This was the target, a phosphate ABC transporter substrate-binding protein from Gammaproteobacteria: MRKILCTILFLSFSTSTLAEISVIVHKGNTNSFNKNVISNIFLGKIKTFPDGSVAIPIKQEDESINTRFSVEALKKSPSQLKAYWAKLLFTGKGIPPKAVANDIEVLELVNSNPNIIGYIDSNKVTDSVKVIATY
And this was the binder we started from, a nanobody of 121 residues: QVQLQESGGGLEQPGGSLRLSCATSGVTSDIDIIGWYRQAPGKQRELVATFESYGDALYADFVEGRFTISRDNAKNTVYLQMNGLRPEDTAVYYCHALLLDLRTVTLSEYWGQGTQVTVSS

Structure prediction before any mutation:
Amino acid sequence: MRKILCTILFLSFSTSTLAEISVIVHKGNTNSFNKNVISNIFLGKIKTFPDGSVAIPIKQEDESINTRFSVEALKKSPSQLKAYWAKLLFTGKGIPPKAVANDIEVLELVNSNPNIIGYIDSNKVTDSVKVIATY
Amino acid sequence: QVQLQESGGGLEQPGGSLRLSCATSGVTSDIDIIGWYRQAPGKQRELVATFESYGDALYADFVEGRFTISRDNAKNTVYLQMNGLRPEDTAVYYCHALLLDLRTVTLSEYWGQGTQVTVSS
């Protein structure tokens, strides 16, 4: 009887799945969303949620999450997004989203105000908010 | 109460320089958008340069690299450095600010009184 001792070397690959960004709204927000509606809100093309209530998009101070959201959700490079907002500002057609400090401040604002829509790293989502899309 | 006070206007020759200042007071949080508009006689008020939310500077095409917006947060002051002045830059220059209070969802708009810039022909 040959006993073959197979030492299985497990190579642990740390695959970072950092693609996930969660778009969040107040838990009381009962609107149906699709990714086009979300994109149009963040680009200032529509000023309301589907129910007609005012929609206020916010961004973060962290360029990393803003760049990921711009590319993945808005389909714009950072330079394209800057040019887009410059055009709207100089024609009086809109203002860019207000920046807030971090994921914690986004969560606090979304939890306290039904008009606010924001985005955070999906691994920072809490039960205090409603996720309407991931990217 | 938020107040914007411009200074630094005056008479200049073509090719000359001026530095405009906008002192801000009565602000309890960061101003979201602050910048400069101008209005020439018989024309609509037009945006010249602004800081958009969180620090990016944006310029009108007619600026053509001649003007630079900057700020000194320690002095609560926004500047417009105007170089290569032309007669068509003659206008009243206004400081303008927008403050969005995210807790009350209130957008407040503030204008300075304006400072005259005159470039001789």

Proteins of this family capture phosphate for import into the bacterial cell. Numbers here run straight along each chain as shown, not by an antibody scheme. Every structure and every verdict on binding was computed; nothing was tested at the bench.

The site on the target combined a greasy helical patch, Trp85, Ala86, Leu89 and Phe90, with loops carrying Ile56, Ile58, Ile95, Pro96 and Val100. Lysines at 59, 82 and 98 sat among them. On the binder, Leu47, Leu58 and Ala60 covered the helical patch. Glu52 paired with the target's Lys59, Asp32 with its Lys98, and the third loop laid Leu100, Leu102, Val105 and Leu107 across the target's loops. Each step below was judged against the incumbent, the best design so far.

The first step put leucine in place of Ala57, in the second binding loop, where the alanine only just reached the target's Lys82. What was modeled was a small side chain becoming a large one, and it appeared to impair binding to the target severely. The incumbent stayed. The model could no longer place residue 57 reliably against the target, perhaps because there was little room for the added bulk.

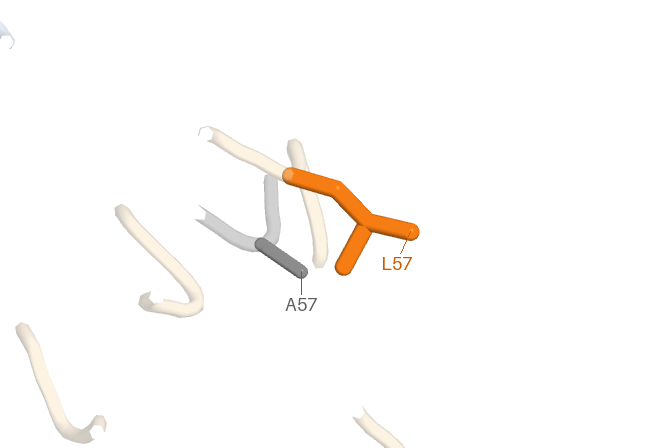
Leucine in place of Ala57, with the old side chain gray and the new one orange; no target residue, which would be blue, is close enough to be drawn. Only one of the repeated predictions is pictured each time, with dashes for its possible hydrogen bonds; some don't hold up in repeat predictions, and the text doesn't count them.

Next came glutamine in place of Leu100, in the third loop. The leucine packed on the target's Lys98, and its backbone hydrogen-bonded to that same residue. Basically, the mutation pushed predicted binding downward, and the incumbent stayed. Both contacts with Lys98 survived, but Leu102 lost its touch on Ile116, and the side chain of Ser53 switched its hydrogen bond from the backbone of Ala99 to that of Pro97. A polar side chain may simply have suited this spot less well than a greasy one.

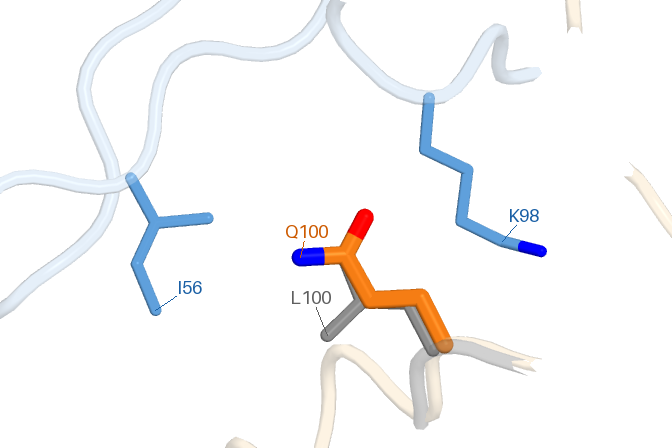
Glutamine in place of Leu100, near the target's Ile56 and Lys98.

The third step was leucine in place of Ile33, in the first loop, which packed on the target's Ile95. Should this mutation be made, the prediction said, recognition of the target would improve. It became the incumbent. Leu33 touched Leu89 as well as Ile95, and the backbone of Asp30 gained a hydrogen bond to Lys98, while Asp32 lost its salt bridge with that lysine. The extra nonpolar contact was a plausible reason for the gain.

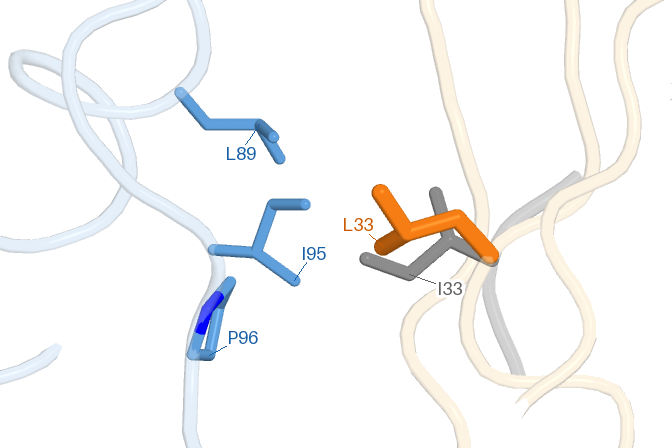
Leucine in place of Ile33, near the target's Leu89, Ile95 and Pro96.

We then returned to Ala57, still only grazing Lys82, and tried glycine in its place. Entered as a variant, it was predicted to be neutral for binding, so the incumbent stayed. Residue 57 now had no lasting contact, Leu33 lost Ile95, and Ser53 lost its hydrogen bond to the backbone of Ala99. The alanine's side chain had offered little to lose, though the neutral result despite those other losses was not explained by the contacts.

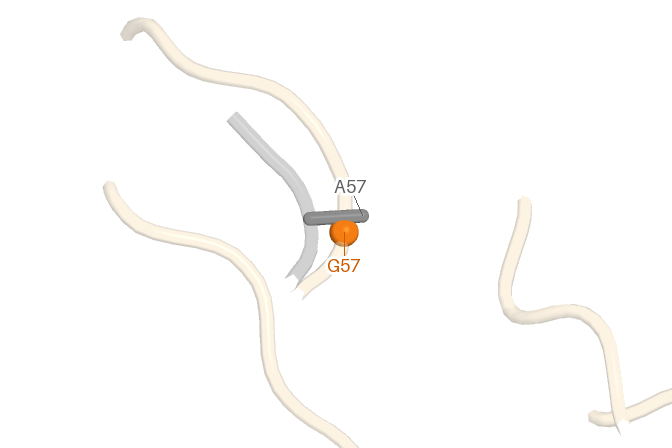
Glycine in place of Ala57; no target residue is close enough to be drawn.

Two mutations came together in the next step: threonine in place of Asp56, which had no lasting contact, and isoleucine in place of Val105, which packed on the target's Ile56. What was modeled here was the pair, and it appeared to enhance binding to the target. The pair went into the incumbent. Thr56 now packed on Lys82, and Ile105 reached Asn113 and Ile116 as well as Ile56, though Asp32 no longer packed on Lys98. The larger nonpolar side chain at 105 may have helped, but nothing separated its share from that of Thr56.

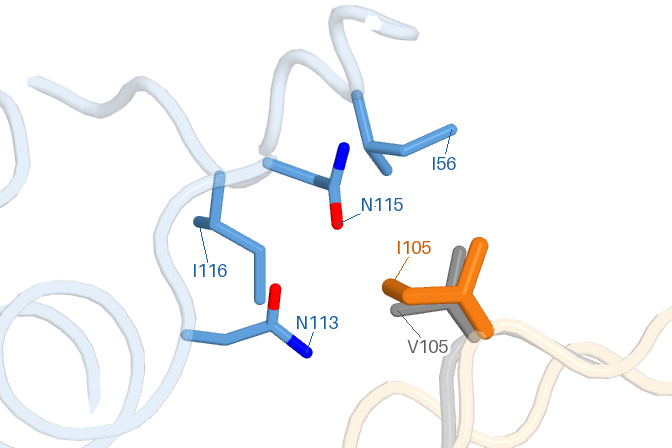
Isoleucine in place of Val105, near the target's Ile56, Asn113, Asn115 and Ile116.

Phenylalanine in place of Leu58 followed. The leucine, in the second loop, packed on Lys82 and Phe90 of the target. Basically, this mutation pushed predicted binding upward, and it too was carried forward. Phe58 covered Lys82, Trp85, Ala86, Leu89 and Phe90, and the neighboring Ala57 gained a backbone hydrogen bond to Lys82. Some small contacts were traded elsewhere: Leu33, for one, let go of Leu89. A large aromatic ring probably suited this broad, greasy patch.

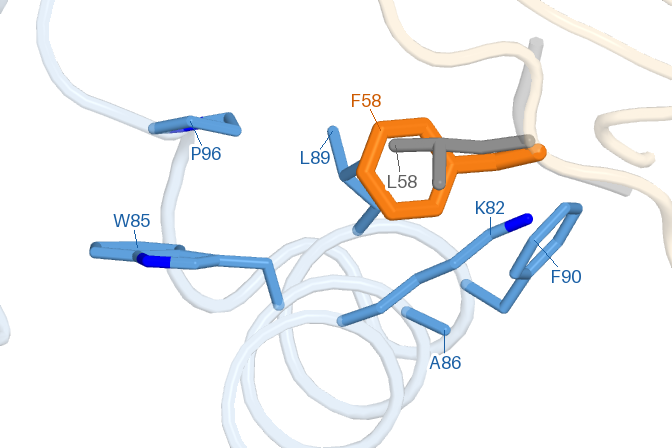
Phenylalanine in place of Leu58, near the target's Lys82, Trp85, Ala86, Leu89, Phe90 and Pro96.

The next step tried phenylalanine in place of Leu102. This third-loop leucine packed on Ile58, Lys98, Leu109 and Ile116, with a backbone hydrogen bond to Asn113. Should the mutation be made, recognition of the target was expected to continue unaltered, and the incumbent stayed. Phe102 kept all of those contacts and added Val100, which Tyr54 now touched as well. The larger ring seemed to be tolerated in this nonpolar spot without improving on leucine.

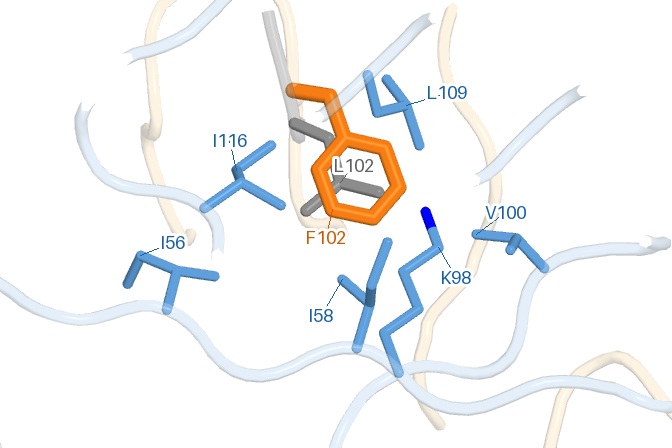
Phenylalanine in place of Leu102, near the target's Ile56, Ile58, Lys98, Val100, Leu109 and Ile116.

Then came leucine in place of Glu52, the second-loop residue that held a salt bridge with Lys59 and packed on Pro96. As a variant entry, its predicted verdict was destabilizing for binding, and the incumbent stayed. Leu52 still packed on Pro96, but the salt bridge was gone, and so was Ala57's backbone hydrogen bond to Lys82. Losing the negative charge opposite a lysine was the likely cost.

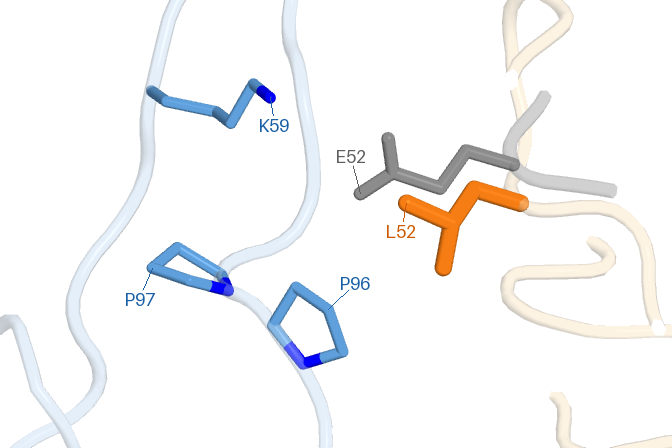
Leucine in place of Glu52, near the target's Lys59, Pro96 and Pro97.

Glycine in place of Asp30 was the next mutation. In the first loop, Asp30 met Lys98 through a backbone hydrogen bond. What was modeled was the loss of its side chain, and it appeared to leave binding to the target unaffected. The incumbent stayed. The hydrogen bond remained, as it could, since glycine has a backbone too.

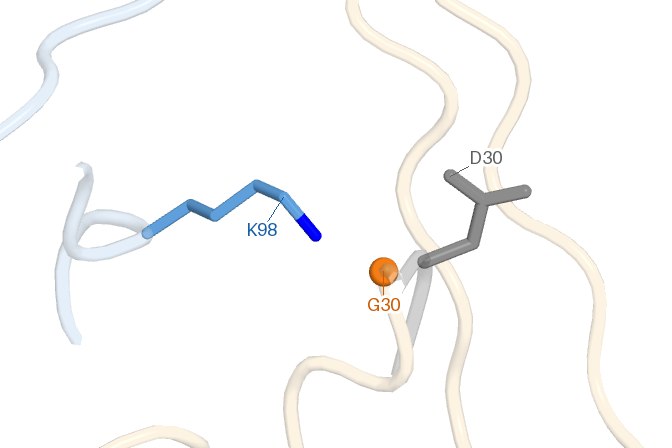
Glycine in place of Asp30, near the target's Lys98.

We came back to Leu100, still packed on and backbone-bonded to Lys98, with aspartate in its place. Basically, that pushed predicted binding downward, and the incumbent stayed. Both contacts with Lys98 persisted, and Tyr54 gained Val100 while Leu107 gained Ile95, so the contacts did not explain the loss. As with glutamine, a polar side chain may have been a poor substitute here, even beside a lysine.

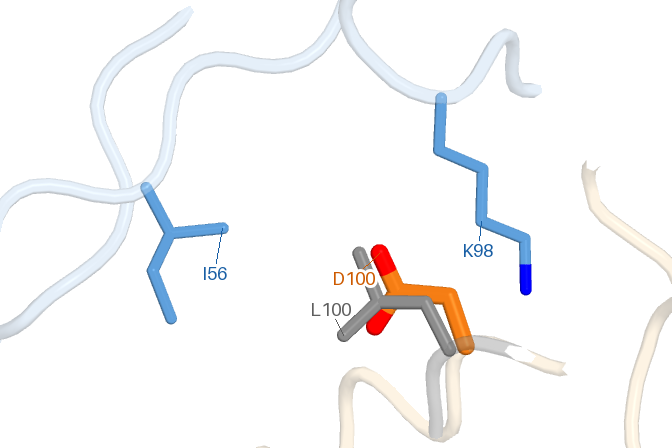
Aspartate in place of Leu100, near the target's Ile56 and Lys98.

The following step paired glycine in place of Asp30, again at the backbone hydrogen bond to Lys98, with serine in place of Thr106, which had no lasting contact. Should both be made, recognition of the target was predicted to continue unaltered, so the incumbent stayed. The hydrogen bond held, Ser106 touched nothing lastingly, and Asp32 regained its salt bridge with Lys98. Neither side chain seemed to have been doing much.

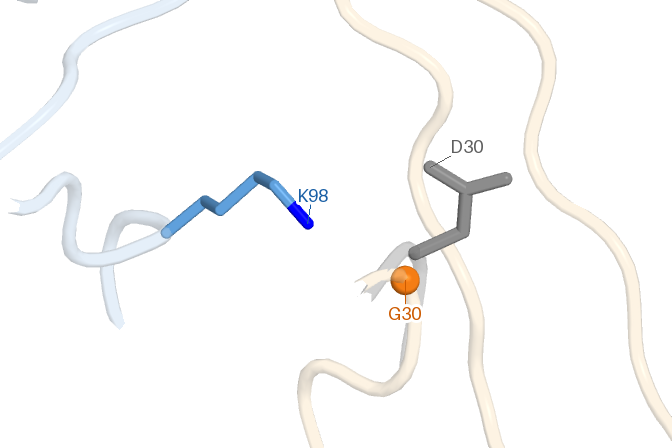
Glycine in place of Asp30, from the step that also changed Thr106, near the target's Lys98.

Another pair put asparagine in place of Thr50, which just brushed Leu89, and glutamine in place of Leu102, with its nonpolar contacts and its backbone hydrogen bond to Asn113. The variant's predicted verdict was strongly destabilizing for binding, and the incumbent stayed. Neither new residue could be placed reliably against the target. Polar glutamine among Ile58, Leu109 and Ile116 was a reasonable suspect, but the two mutations were not separated.

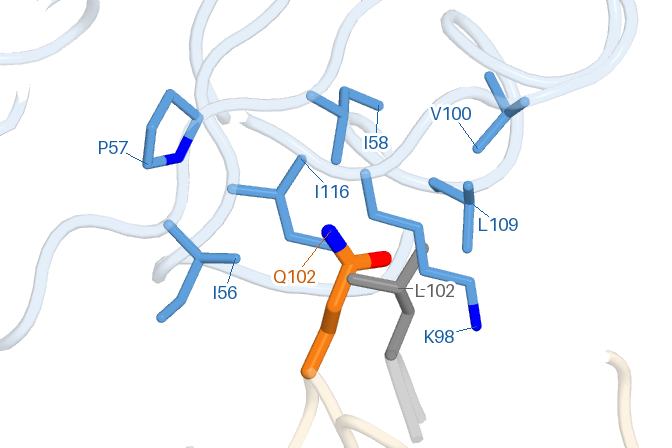
Glutamine in place of Leu102, laid onto the earlier design's pose, near the target's Ile56, Pro57, Ile58, Lys98, Val100, Leu109 and Ile116.

Next, isoleucine went back in place of Leu33, which by now packed only on Ile95. What was modeled was a change of shape without a change of polarity, and it appeared to leave binding to the target unaffected. The incumbent stayed. Ile33 kept Ile95, and Ser53 picked up Lys98 and the backbone of Ala99. Leucine's earlier advantage may therefore have depended on the rest of the design.

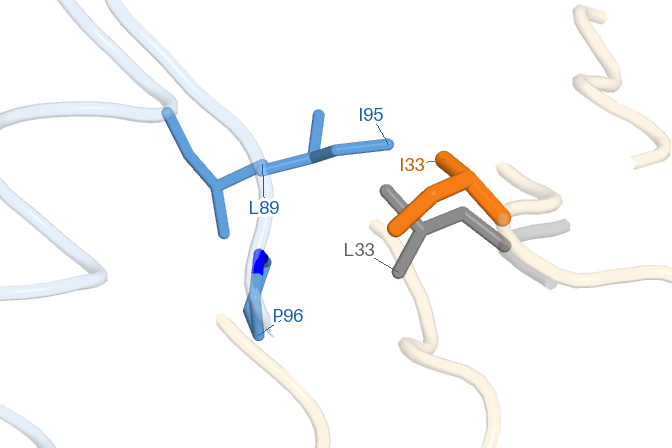
Isoleucine in place of Leu33, near the target's Leu89, Ile95 and Pro96.

Valine in place of Phe58 tested the ring that spanned Lys82, Trp85, Ala86, Leu89 and Phe90. Basically, it pushed predicted binding sharply downward, and the incumbent stayed. Val58 kept only Ala86 and Phe90, and Ala57's backbone hydrogen bond to Lys82 disappeared. The smaller side chain probably left too much of the greasy patch uncovered.

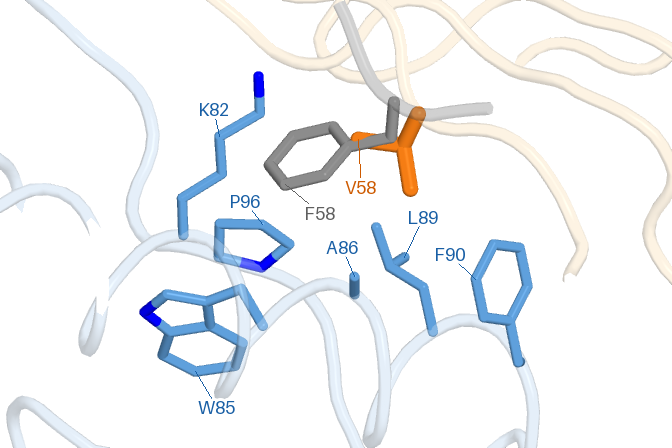
Valine in place of Phe58, near the target's Lys82, Trp85, Ala86, Leu89, Phe90 and Pro96.

The next step joined asparagine in place of Glu52, the partner of Lys59 and neighbor of Pro96, with phenylalanine in place of Leu98, which packed on Ile95. Should both be made, recognition of the target was predicted to deteriorate badly. The incumbent stayed. The whole pose shifted: Asn52 packed on Leu89, Phe98 just grazed Ile95, and Leu47 lost both Leu89 and Phe90. Losing the charge at 52 may have contributed, but the share of each mutation was unknown.

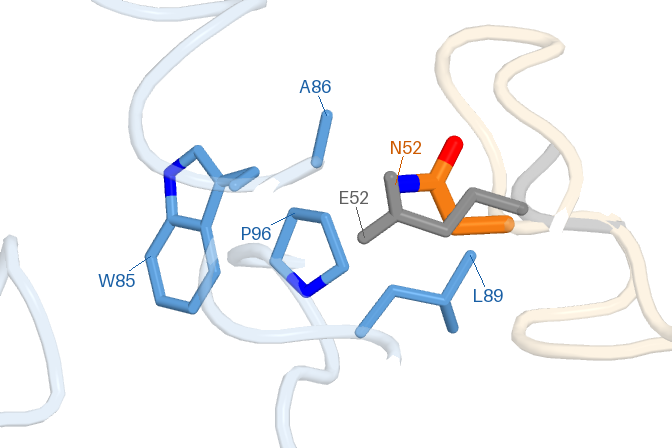
Asparagine in place of Glu52, with the old binder laid onto the new pose, near the target's Trp85, Ala86, Leu89 and Pro96.

Tyrosine in place of Thr50 came next, at the residue that just brushed Leu89. As a variant, it was predicted to be destabilizing for binding, and the incumbent stayed. Yet Tyr50 packed on Leu89, and Asp32 regained its salt bridge with Lys98. The contacts did not explain the loss; the added bulk may have carried a cost they did not show.

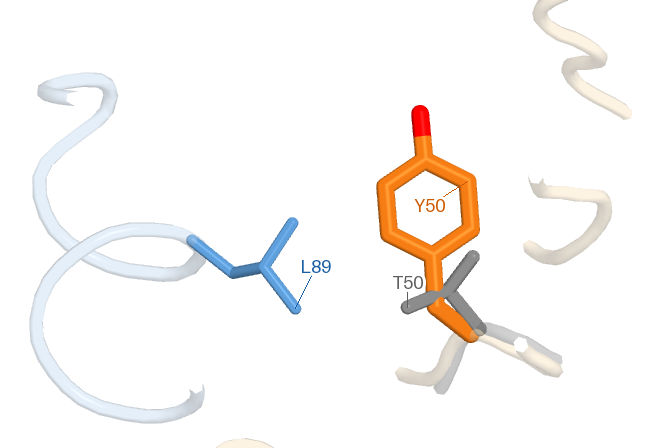
Tyrosine in place of Thr50, near the target's Leu89.

Tryptophan in place of Thr50 was then combined with leucine in place of Tyr59, which only skimmed Phe90. What was modeled was the pair, and it appeared to impair binding to the target. The incumbent stayed. Trp50 packed on Leu89 and Ile95, Leu59 skimmed Phe90 as before, and Asp32 again paired with Lys98. Bulk at 50 was again a possible cause, though the pair was not split.

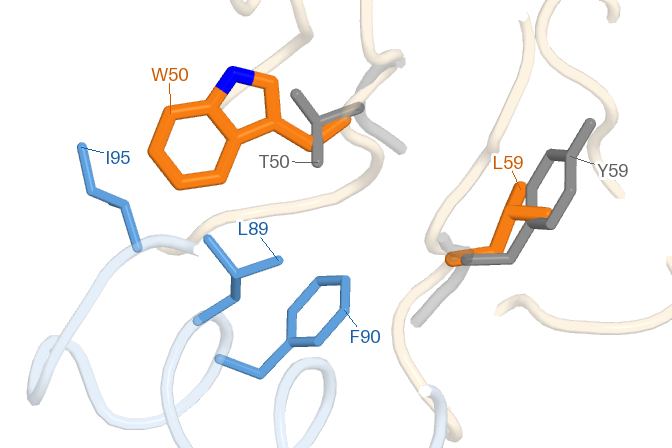
Tryptophan in place of Thr50 and leucine in place of Tyr59, near the target's Leu89, Phe90 and Ile95.

That left the incumbent from the Phe58 step as the best design overall, predicted to bind far better than the start. It carried Leu33, Thr56, Phe58 and Ile105: QVQLQESGGGLEQPGGSLRLSCATSGVTSDIDLIGWYRQAPGKQRELVATFESYGTAFYADFVEGRFTISRDNAKNTVYLQMNGLRPEDTAVYYCHALLLDLRTITLSEYWGQGTQVTVSS

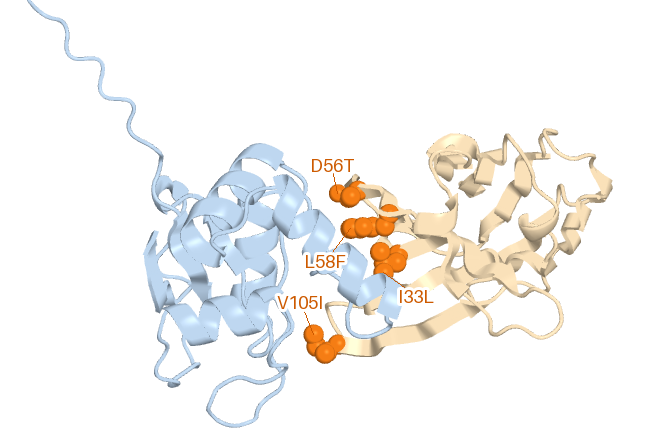
The whole final complex, with the target pale blue, the binder pale orange, and the side chains that differ from the start shown as orange spheres.

So what did this target want from a binder? The predictions favored a large aromatic at 58, spread over the helical patch; leucine did less well there, and valine, tried later, much worse. They favored a negative charge at 52, facing Lys59. At 100 they favored leucine over either polar replacement, even though the backbone hydrogen bond to Lys98 survived both. At 102 a nonpolar side chain looked right, with leucine and phenylalanine about equal; the case against glutamine rested on a paired step.

Position 33 accepted leucine or isoleucine, with leucine ahead only in the earlier setting. Isoleucine at 105 and threonine at 56 were favored as a pair, so their separate worth stayed open. Position 57 was best kept small, and large aromatics at 50 were best avoided, even though they gained contacts. The side chain at 30 looked free to change. And the salt bridge from Asp32 to Lys98 was a poor guide on its own: it returned in several variants, and none of them was predicted to beat the incumbent.